# Fitting a minibinder to a mixed helical surface on a MarR regulator

The chemical problem at this site was that greasy side chains lay among acids and amides. A binder had to cover the former without stripping the latter of water and leaving them no hydrogen-bonding partner. The target was a MarR family winged helix-turn-helix transcriptional regulator from Actinoplanes, and the binder had 77 residues. Every structure and outcome here was computed, and no binding measurement contributed.

Target sequence: MVTTAEEMPVAPDDTEPPMHTTALSALAPLSFGTLTLWRAMHNFANDMLLELGLYPGQELILLQLYDADGQTHTDLQRAVRLDHSTVSRTVRRMEQAGLLTRSPGEKDKRAMVVSLTEQGRALQPRVVELWSTVETVMTEILTNDQQSDFIELASRLEQKLLTARLNARRTSS

Starting binder: PPGMTLEERIRRAERLARRFRRLFFRYKDARAAGASPEELGRIARRILRVIRRLERLGASFTASFFLVQFEKELESR

Predicted structure:
């Protein structure tokens, strides 16, 4: 990075106005372009989540349970790609809010199983509409070919980064 | 169905989701090209069949999300 970090403001949270993206985009346009896109989508979705009384991350747990109720903590960690402590805190908060319950598994009593309550299940139509809105807003300015290309490229880049991370961990251990 | 593991359900749901995306884009392309109501109806029936299979699989959110996306496309003329 040729532009020094000392000259660019660093926001401590994701509610800050966009930084000077021109300098970052000029240096590493794929890296910083995707970061700013993610932040914009994330902030937009979070505004709507707050209207539902949901905090960031809770919707990811709900999405998993709506498609397959009664998952273990390990199942949820794998699916949402968050670490154990983050999933544990999120599930605890959701249980306290009455959205889900935790109970011992039938086959393995030591495995915590997470299930939706009626209250948690009742939110599904609103969560569906939230993500449908986000998807519509993002796709309105794109042709089908552009959407297909973006989805394919994003998937290929994600896989490359996952592989590179695994290789880096193997050589450093 | 009874006895299906979580991993098998996830893999089947992912395959159905990819099929939905292909059919949905095909529907949009055909509509933009002025396809007949009969051709559009054939693609739509395939889309709805995928959504119903997701529902039977228990993937309730994914099925509902795809249905809402398809309904919005029908209204967007």
């Amino acid at each position: 990075m040729v532009t020094t970090a000392e000259e660019m403001p660093v926001a401590p949270d994701d509610t800050e106005p966009p930084m000077h993206t021109t300098a970052l985009s000029a240096l590493a346009p794929l890296s910083f372009g995707t970061l700013t896109l993610w932040r914009a989508m994330h902030n937009f979705a979070n505004d709507m989540l707050l209207e539902l009384g949901l905090y960031p991350g809770q919707e990811l747990i709900l999405l998993q349970l709506y498609d397959a109720d009664g998952q273990t903590h390990t199942d949820l960690q794998r699916a949402v790609r968050l670490d154990h402590s983050t999933v544990s805190r999120t599930v605890r908060r959701m249980e306290q809010a009455g959205l889900l319950t935790r109970s011992p598994g039938e086959k393995d009593k030591r495995a915590m199983v997470v299930s939706l309550t009626e209250q948690g299940r009742a939110l599904q139509p609103r969560v569906v509409e939230l993500w449908s809105t986000v998807e519509t807003v993002m796709t309105e300015i794109l042709t089908n070919d552009q959407q297909s290309d973006f989805i394919e490229l994003a998937s290929r880049l994600e896989q490359k980064l996952l592989t590179a991370r695994l290789n880096a961990r193997r050589t450093s251990s | 169905p009874p006895g299906m593991t979580l991993e098998e359900r996830i893999r089947r749901a992912e395959r159905l989701a990819r099929r939905f995306r292909r059919l949905f884009f095909r529907y949009k392309d055909a509509r933009a090209a002025g396809a007949s109501p009969e051709e559009l109806g054939r693609i739509a029936r395939r889309i709805l069949r995928v959504i119903r299979r997701l529902e039977r699989l228990g993937a309730s959110f994914t099925a509902s999300f795809f249905l809402v996306q398809f309904e919005k496309e029908l209204e967007s003329r």

In the starting model, the binder's helix 3 ran along the target from Gln124 to Glu135 and also met Asp67. Its helix 1 reached the target's Ala68 near one end and Asn144 near the other. Each variant was built on the best design so far and compared with it.

## The patch around the target's Tyr66

The first variant, Arg9Asp + Phe61Leu, came out far behind in the prediction. The binder's Arg9 had hydrogen-bonded to the backbone of the target's Asp67, while Phe61 had nestled against the target's Leu63, Tyr66, Val127, Val128 and Trp131. No reliable pose emerged, so either the charge reversal or the missing ring could have been responsible.

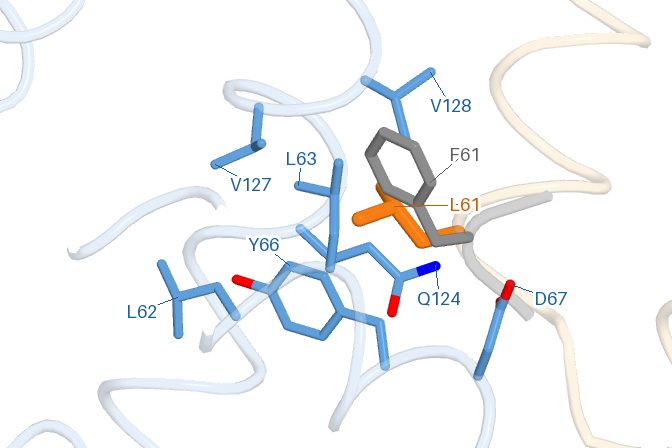
Phe61Leu laid onto the earlier pose near the target's Leu63, Tyr66 and Val128, with the old side chain gray, the new one orange and target residues blue. The close-ups each come from a single predicted structure, whose polar contacts are dashed; only those that persist from model to model count as bonds in the text.

Arg21Trp + Lys28Gln + Phe61Leu was also a far poorer predicted binder, and could not be placed with confidence. Arg21 had rested on the target's Ile151, and Lys28 had hydrogen-bonded to its Asn144. The shared mutation suggested, without proving, that leucine filled the hydrophobic patch less well than a ring.

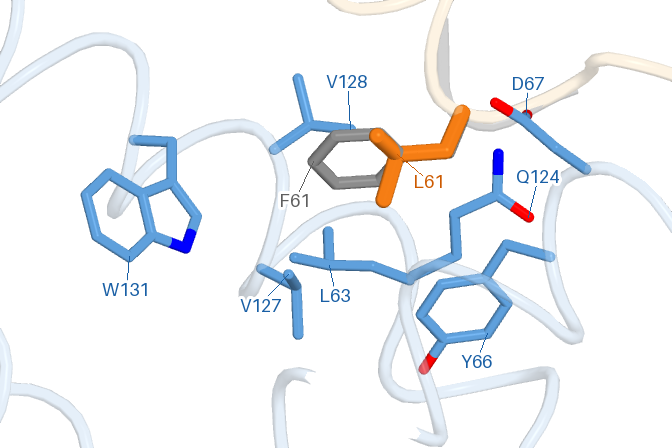
Phe61Leu beside the target's Tyr66, Val127 and Trp131.

With Phe61Tyr + Gln69Met, predicted binding was improved, and this became the best design so far. Tyrosine kept the ring's contacts except that with the target's Trp131. Methionine touched the target's Glu135, as glutamine had, and added Ser132. Its flexible, nonpolar chain may have covered that helix better, although the two effects were not separated.

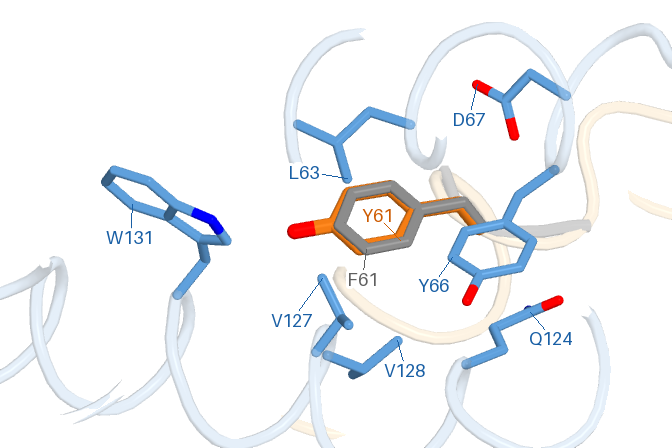
Phe61Tyr among the target's Leu63, Tyr66, Val128 and Trp131.

## The Asn144 region and the Gln124 edge

Phe25Tyr + Asp29Gln ranked worse. Tyr25 gained a hydrogen bond to the target's Asp145 but lost the packing on Gln147 and the backbone bond to Asn144. Gln29 only grazed Asn144, which aspartate had hydrogen-bonded, and the binder's Arg21 left Ile151. The new bond apparently did not repay those losses.

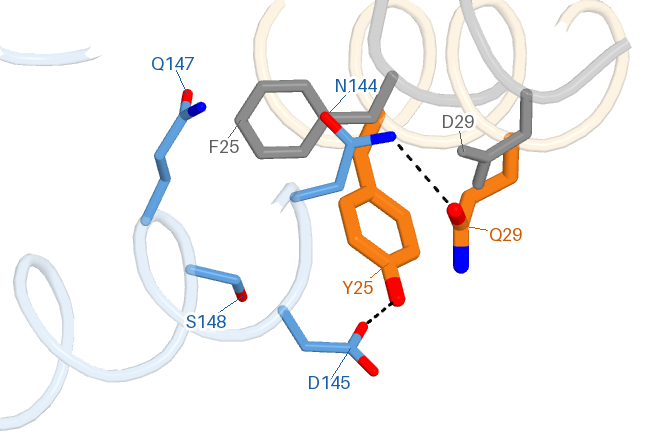
Phe25Tyr + Asp29Gln near the target's Asn144, Asp145 and Gln147.

Predicted binding was reduced by Phe25Asn + Ala59His. Asn25 held on to the target's Asn144 and hydrogen-bonded to Ser148, but no longer packed on Ser148 or Gln147, and the Ile151 contact again disappeared. His59 leaned on the target's Asp67 just as alanine had, making lost packing the likelier explanation.

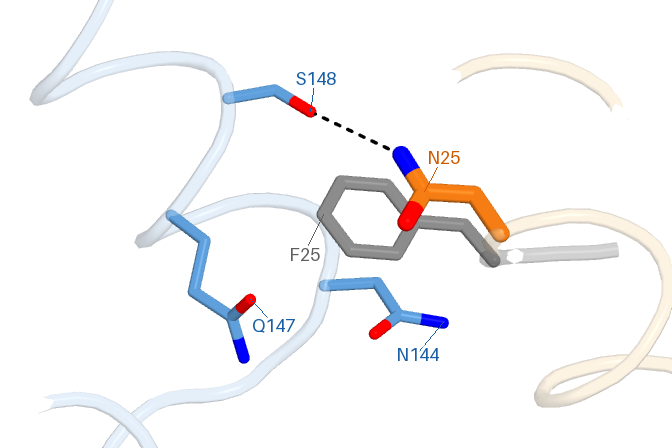
Phe25Asn facing the target's Asn144, Gln147 and Ser148.

Asp29Glu + Ser64Asn came out behind in the prediction. The longer acid gave up the bond to the target's Asn144 and approached Asp145, where like charges would repel. Ser64 had hydrogen-bonded to the target's Gln124 and packed on Val128, whereas asparagine scarcely reached either.

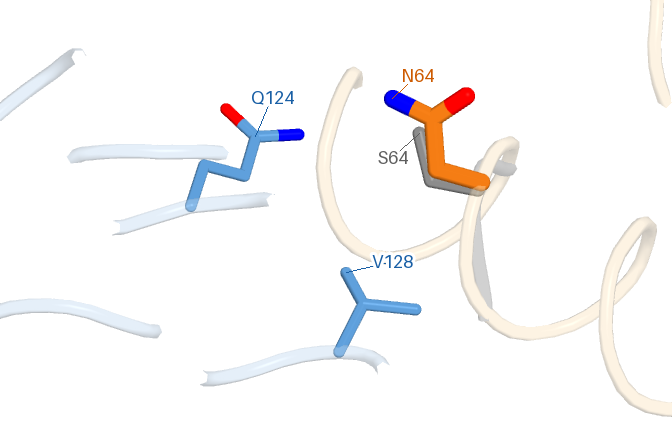
Ser64Asn beside the target's Gln124 and Val128.

Ser60Gly + Tyr61Phe was a poorer predicted binder. The restored phenylalanine touched the same residues as tyrosine. Glycine, however, lost serine's side-chain hydrogen bond to the target's Gln124 and a backbone bond with Tyr66. It may also have loosened the start of helix 3.

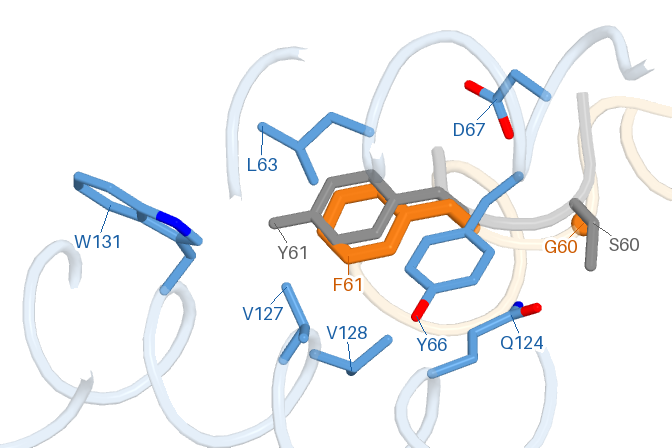
Ser60Gly + Tyr61Phe near the target's Tyr66, Asp67 and Gln124.

Arg9Tyr + Phe65Tyr ranked far worse. Tyr9 preserved arginine's bond to the backbone of the target's Asp67, though without a positive charge near that acid. Tyr65 stayed on the target's Trp131 and Ser132 but lost Glu135. These modest contact changes did not fully explain so large a drop.

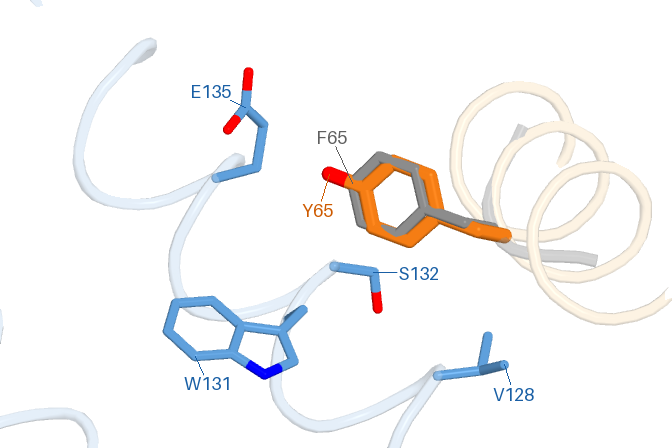
Phe65Tyr against the target's Trp131, Ser132 and Glu135.

Leu6Met + Phe25Tyr + Ser60Gly fell far behind in the prediction. Met6 still touched the target's Gln71 but exchanged Asp75 for Ala68. This time Tyr25 kept phenylalanine's contacts and added a hydrogen bond to Gln147. Gly60 lost its bonds to the target's Tyr66 and Gln124, which again cast suspicion on removing the serine.

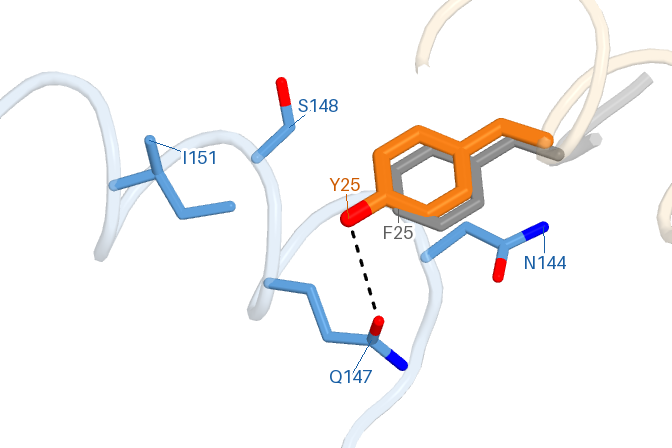
Phe25Tyr beside the target's Asn144, Gln147 and Ser148.

## Along the binder's helix 3

For Ser64Met + Val68Ala, predicted binding was reduced. Methionine spread over the target's Gln124, Pro125 and Val128 but could not replace serine's hydrogen bond. Alanine hardly reached Val128, on which valine had packed, and the binder's Phe25 slipped off Ser148. Extra nonpolar contact at one position seemingly failed to compensate.

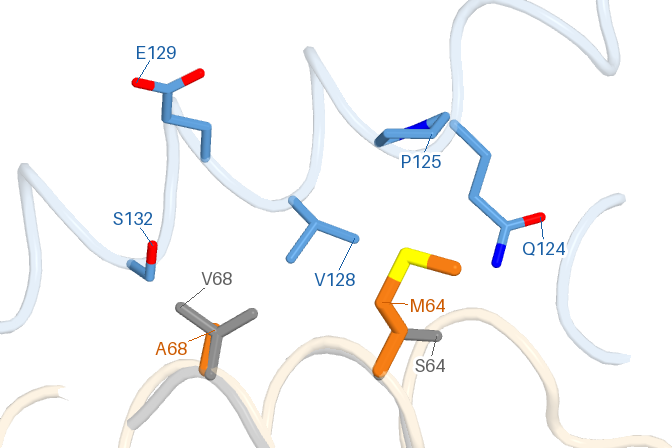
Ser64Met + Val68Ala over the target's Gln124, Pro125 and Val128.

Arg9Ala + Lys72Arg ranked worse. Arg72 retained lysine's salt bridge with the target's Glu129 and added hydrogen bonds to Ser132, Thr133 and Thr136. Ala9, meanwhile, lost arginine's hold on the target's Asp67 and Ala68. That loss may have outweighed the richer network, but neither mutation was tested alone.

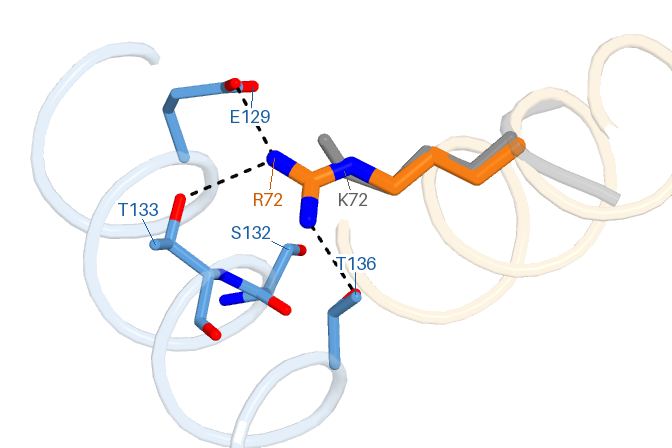
Lys72Arg near the target's Glu129, Ser132, Thr133 and Thr136.

Ser64Gln + Glu73Tyr was a better predicted binder and became the best design so far. Like serine, glutamine hydrogen-bonded to the target's Gln124 and packed on Val128, a combination that neither asparagine nor methionine had managed. Position 73 made no lasting target contact before or after, so the contacts left the gain unexplained.

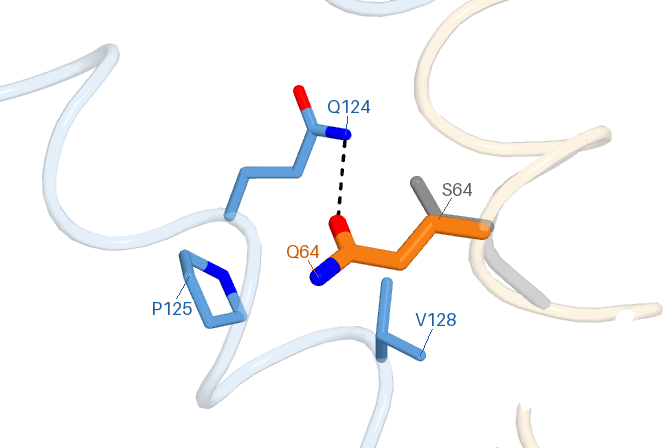
Ser64Gln beside the target's Gln124, Pro125 and Val128.

Glu71Lys + Glu75Ala left predicted binding essentially unchanged and was not carried forward. Neither binder position engaged the target steadily with either side chain, although the binder's Lys72 picked up a hydrogen bond to Thr133. Making this part of the helix more positive brought no evident benefit.

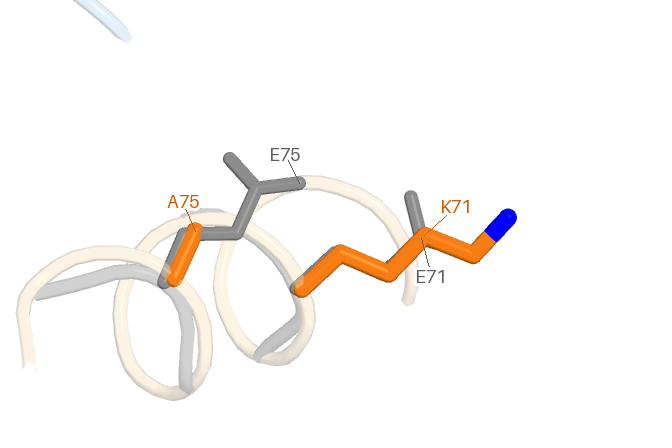
Glu71Lys + Glu75Ala, with no target residue close enough to be drawn.

## The Trp131 face and the binder's periphery

Asp29Asn + Gln64Ser + Phe65Tyr came out far behind in the prediction. Asn29 kept the hydrogen bond to the target's Asn144, but the binder's Phe25 and Lys28 lost theirs. The restored serine only brushed Gln124 and Val128. Tyr65 gained Val128 but once more lost Glu135, hinting that its hydroxyl suited this face poorly.

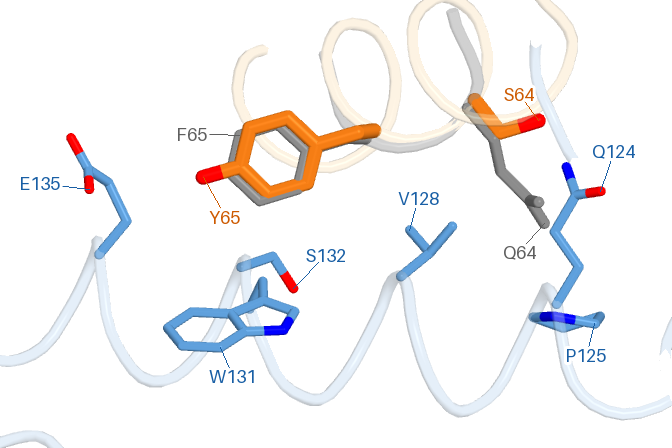
Gln64Ser + Phe65Tyr along the target's Gln124, Val128, Trp131 and Glu135.

Lys28Asn + Phe65Arg ranked far worse, with no dependable pose. The shorter residue at 28 may have fallen short of lysine's partner, the target's Asn144. At 65, a flexible charged chain was probably a poor substitute for a ring lying on Trp131, even with the acidic Glu135 nearby.

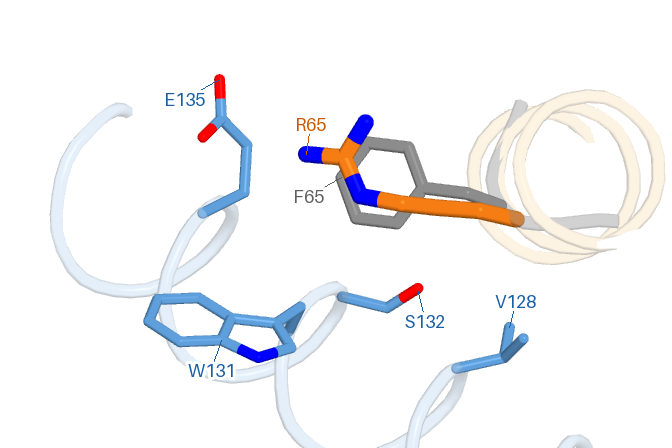
Phe65Arg near the target's Trp131, Ser132 and Glu135.

Predicted binding was greatly reduced with Arg21Lys + Phe25Ser + Gly58Ala, and the binder's position became uncertain. Arg21 had packed on the target's Ile151, and Phe25 on Asn144 and Gln147, while Gly58 had only skirted the Asp67 region. Losing the ring was a plausible cause, as was restricting the loop by replacing its glycine.

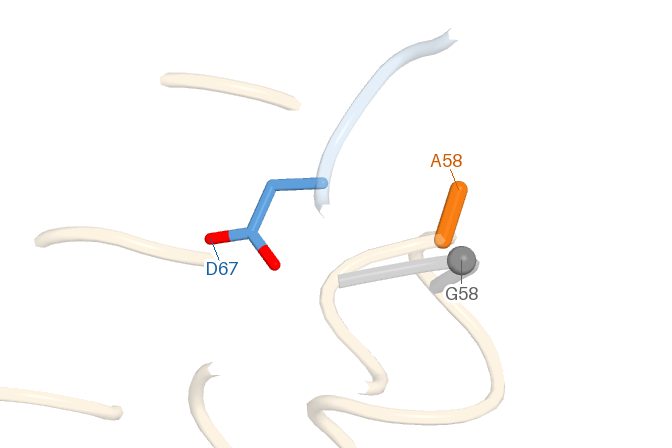
Gly58Ala laid onto the earlier pose beside the target's Asp67.

Tyr61Ile + Thr62Val + Phe65Val was a far poorer predicted binder and yielded no trustworthy complex. It removed the rings that had covered the target's Tyr66 and Trp131, together with the threonine hydroxyl that had bonded to Asp67. Branched aliphatic side chains presumably supplied neither the broad surface nor the polar partner.

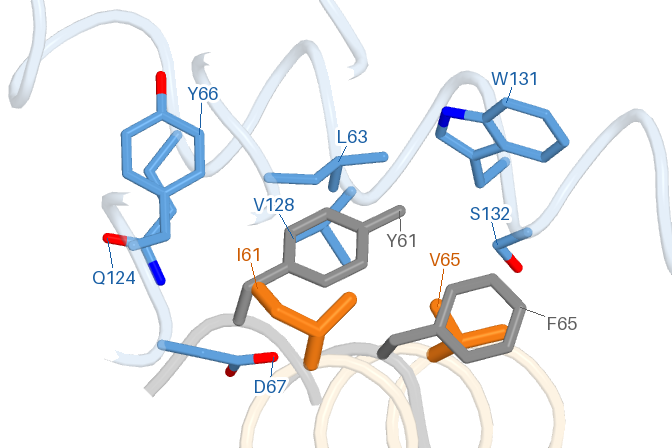
Tyr61Ile + Phe65Val near the target's Tyr66, Val128 and Trp131.

Ile10Ala + Phe66His + Glu71Lys came out ahead in the prediction and was kept. None of these binder positions touched the target steadily, before or after. Elsewhere, the binder's Lys72 gained a hydrogen bond to Ser132, and Tyr61 lost some packing on Gln124. A subtle shift of the helices was conceivable, but the contacts offered no clear cause.

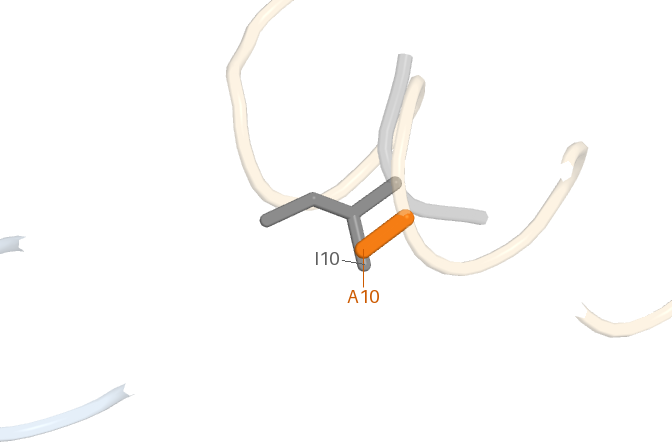
Ile10Ala, with no target residue near enough to be drawn.

## The interface as a whole

That variant was the best overall, ranking far better than the start, with a confidently predicted interface. It carried Ile10Ala + Phe61Tyr + Ser64Gln + Phe66His + Gln69Met + Glu71Lys + Glu73Tyr.

Final binder: PPGMTLEERARRAERLARRFRRLFFRYKDARAAGASPEELGRIARRILRVIRRLERLGASYTAQFHLVMFKKYLESR

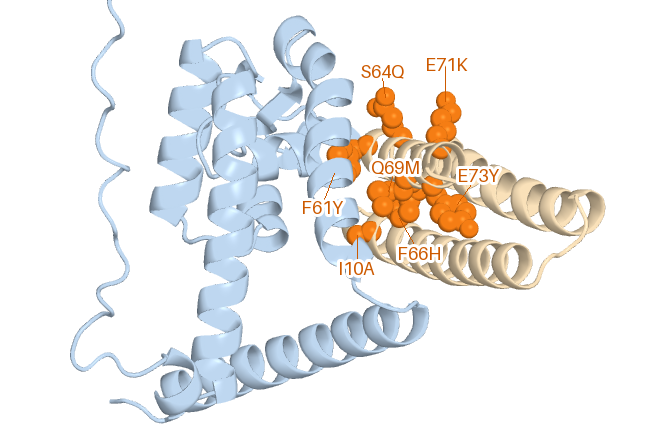
The final complex, with the target pale blue, the binder pale orange and side chains that differ from the start as orange spheres.

Because mutations always came in groups, the preferences at single positions remained inferences. At the center, the predictions favored aromatic rings: tyrosine or phenylalanine at binder position 61 for the target's Leu63, Tyr66, Val127 and Val128, and phenylalanine at 65 for Trp131. Around them, they favored the binder's Ser60 and Gln64 as hydrogen-bonding partners for Gln124, Thr62 for Asp67, Val68 and Met69 for packing, and a positive side chain at 72 for Glu129.

On helix 1, the predictions favored keeping Leu6 and Arg9 near the target's Ala68 and Gln71, Arg21 on Ile151, and Phe25, Lys28 and Asp29 around Asn144. They disfavored variants with a nonaromatic residue at binder position 61, any tested replacement of Phe25 or Phe65, glycine at 60, or a longer acid at 29 reaching toward the target's Asp145. Extra hydrogen bonds did not lift predicted binding in variants that also gave up established contacts.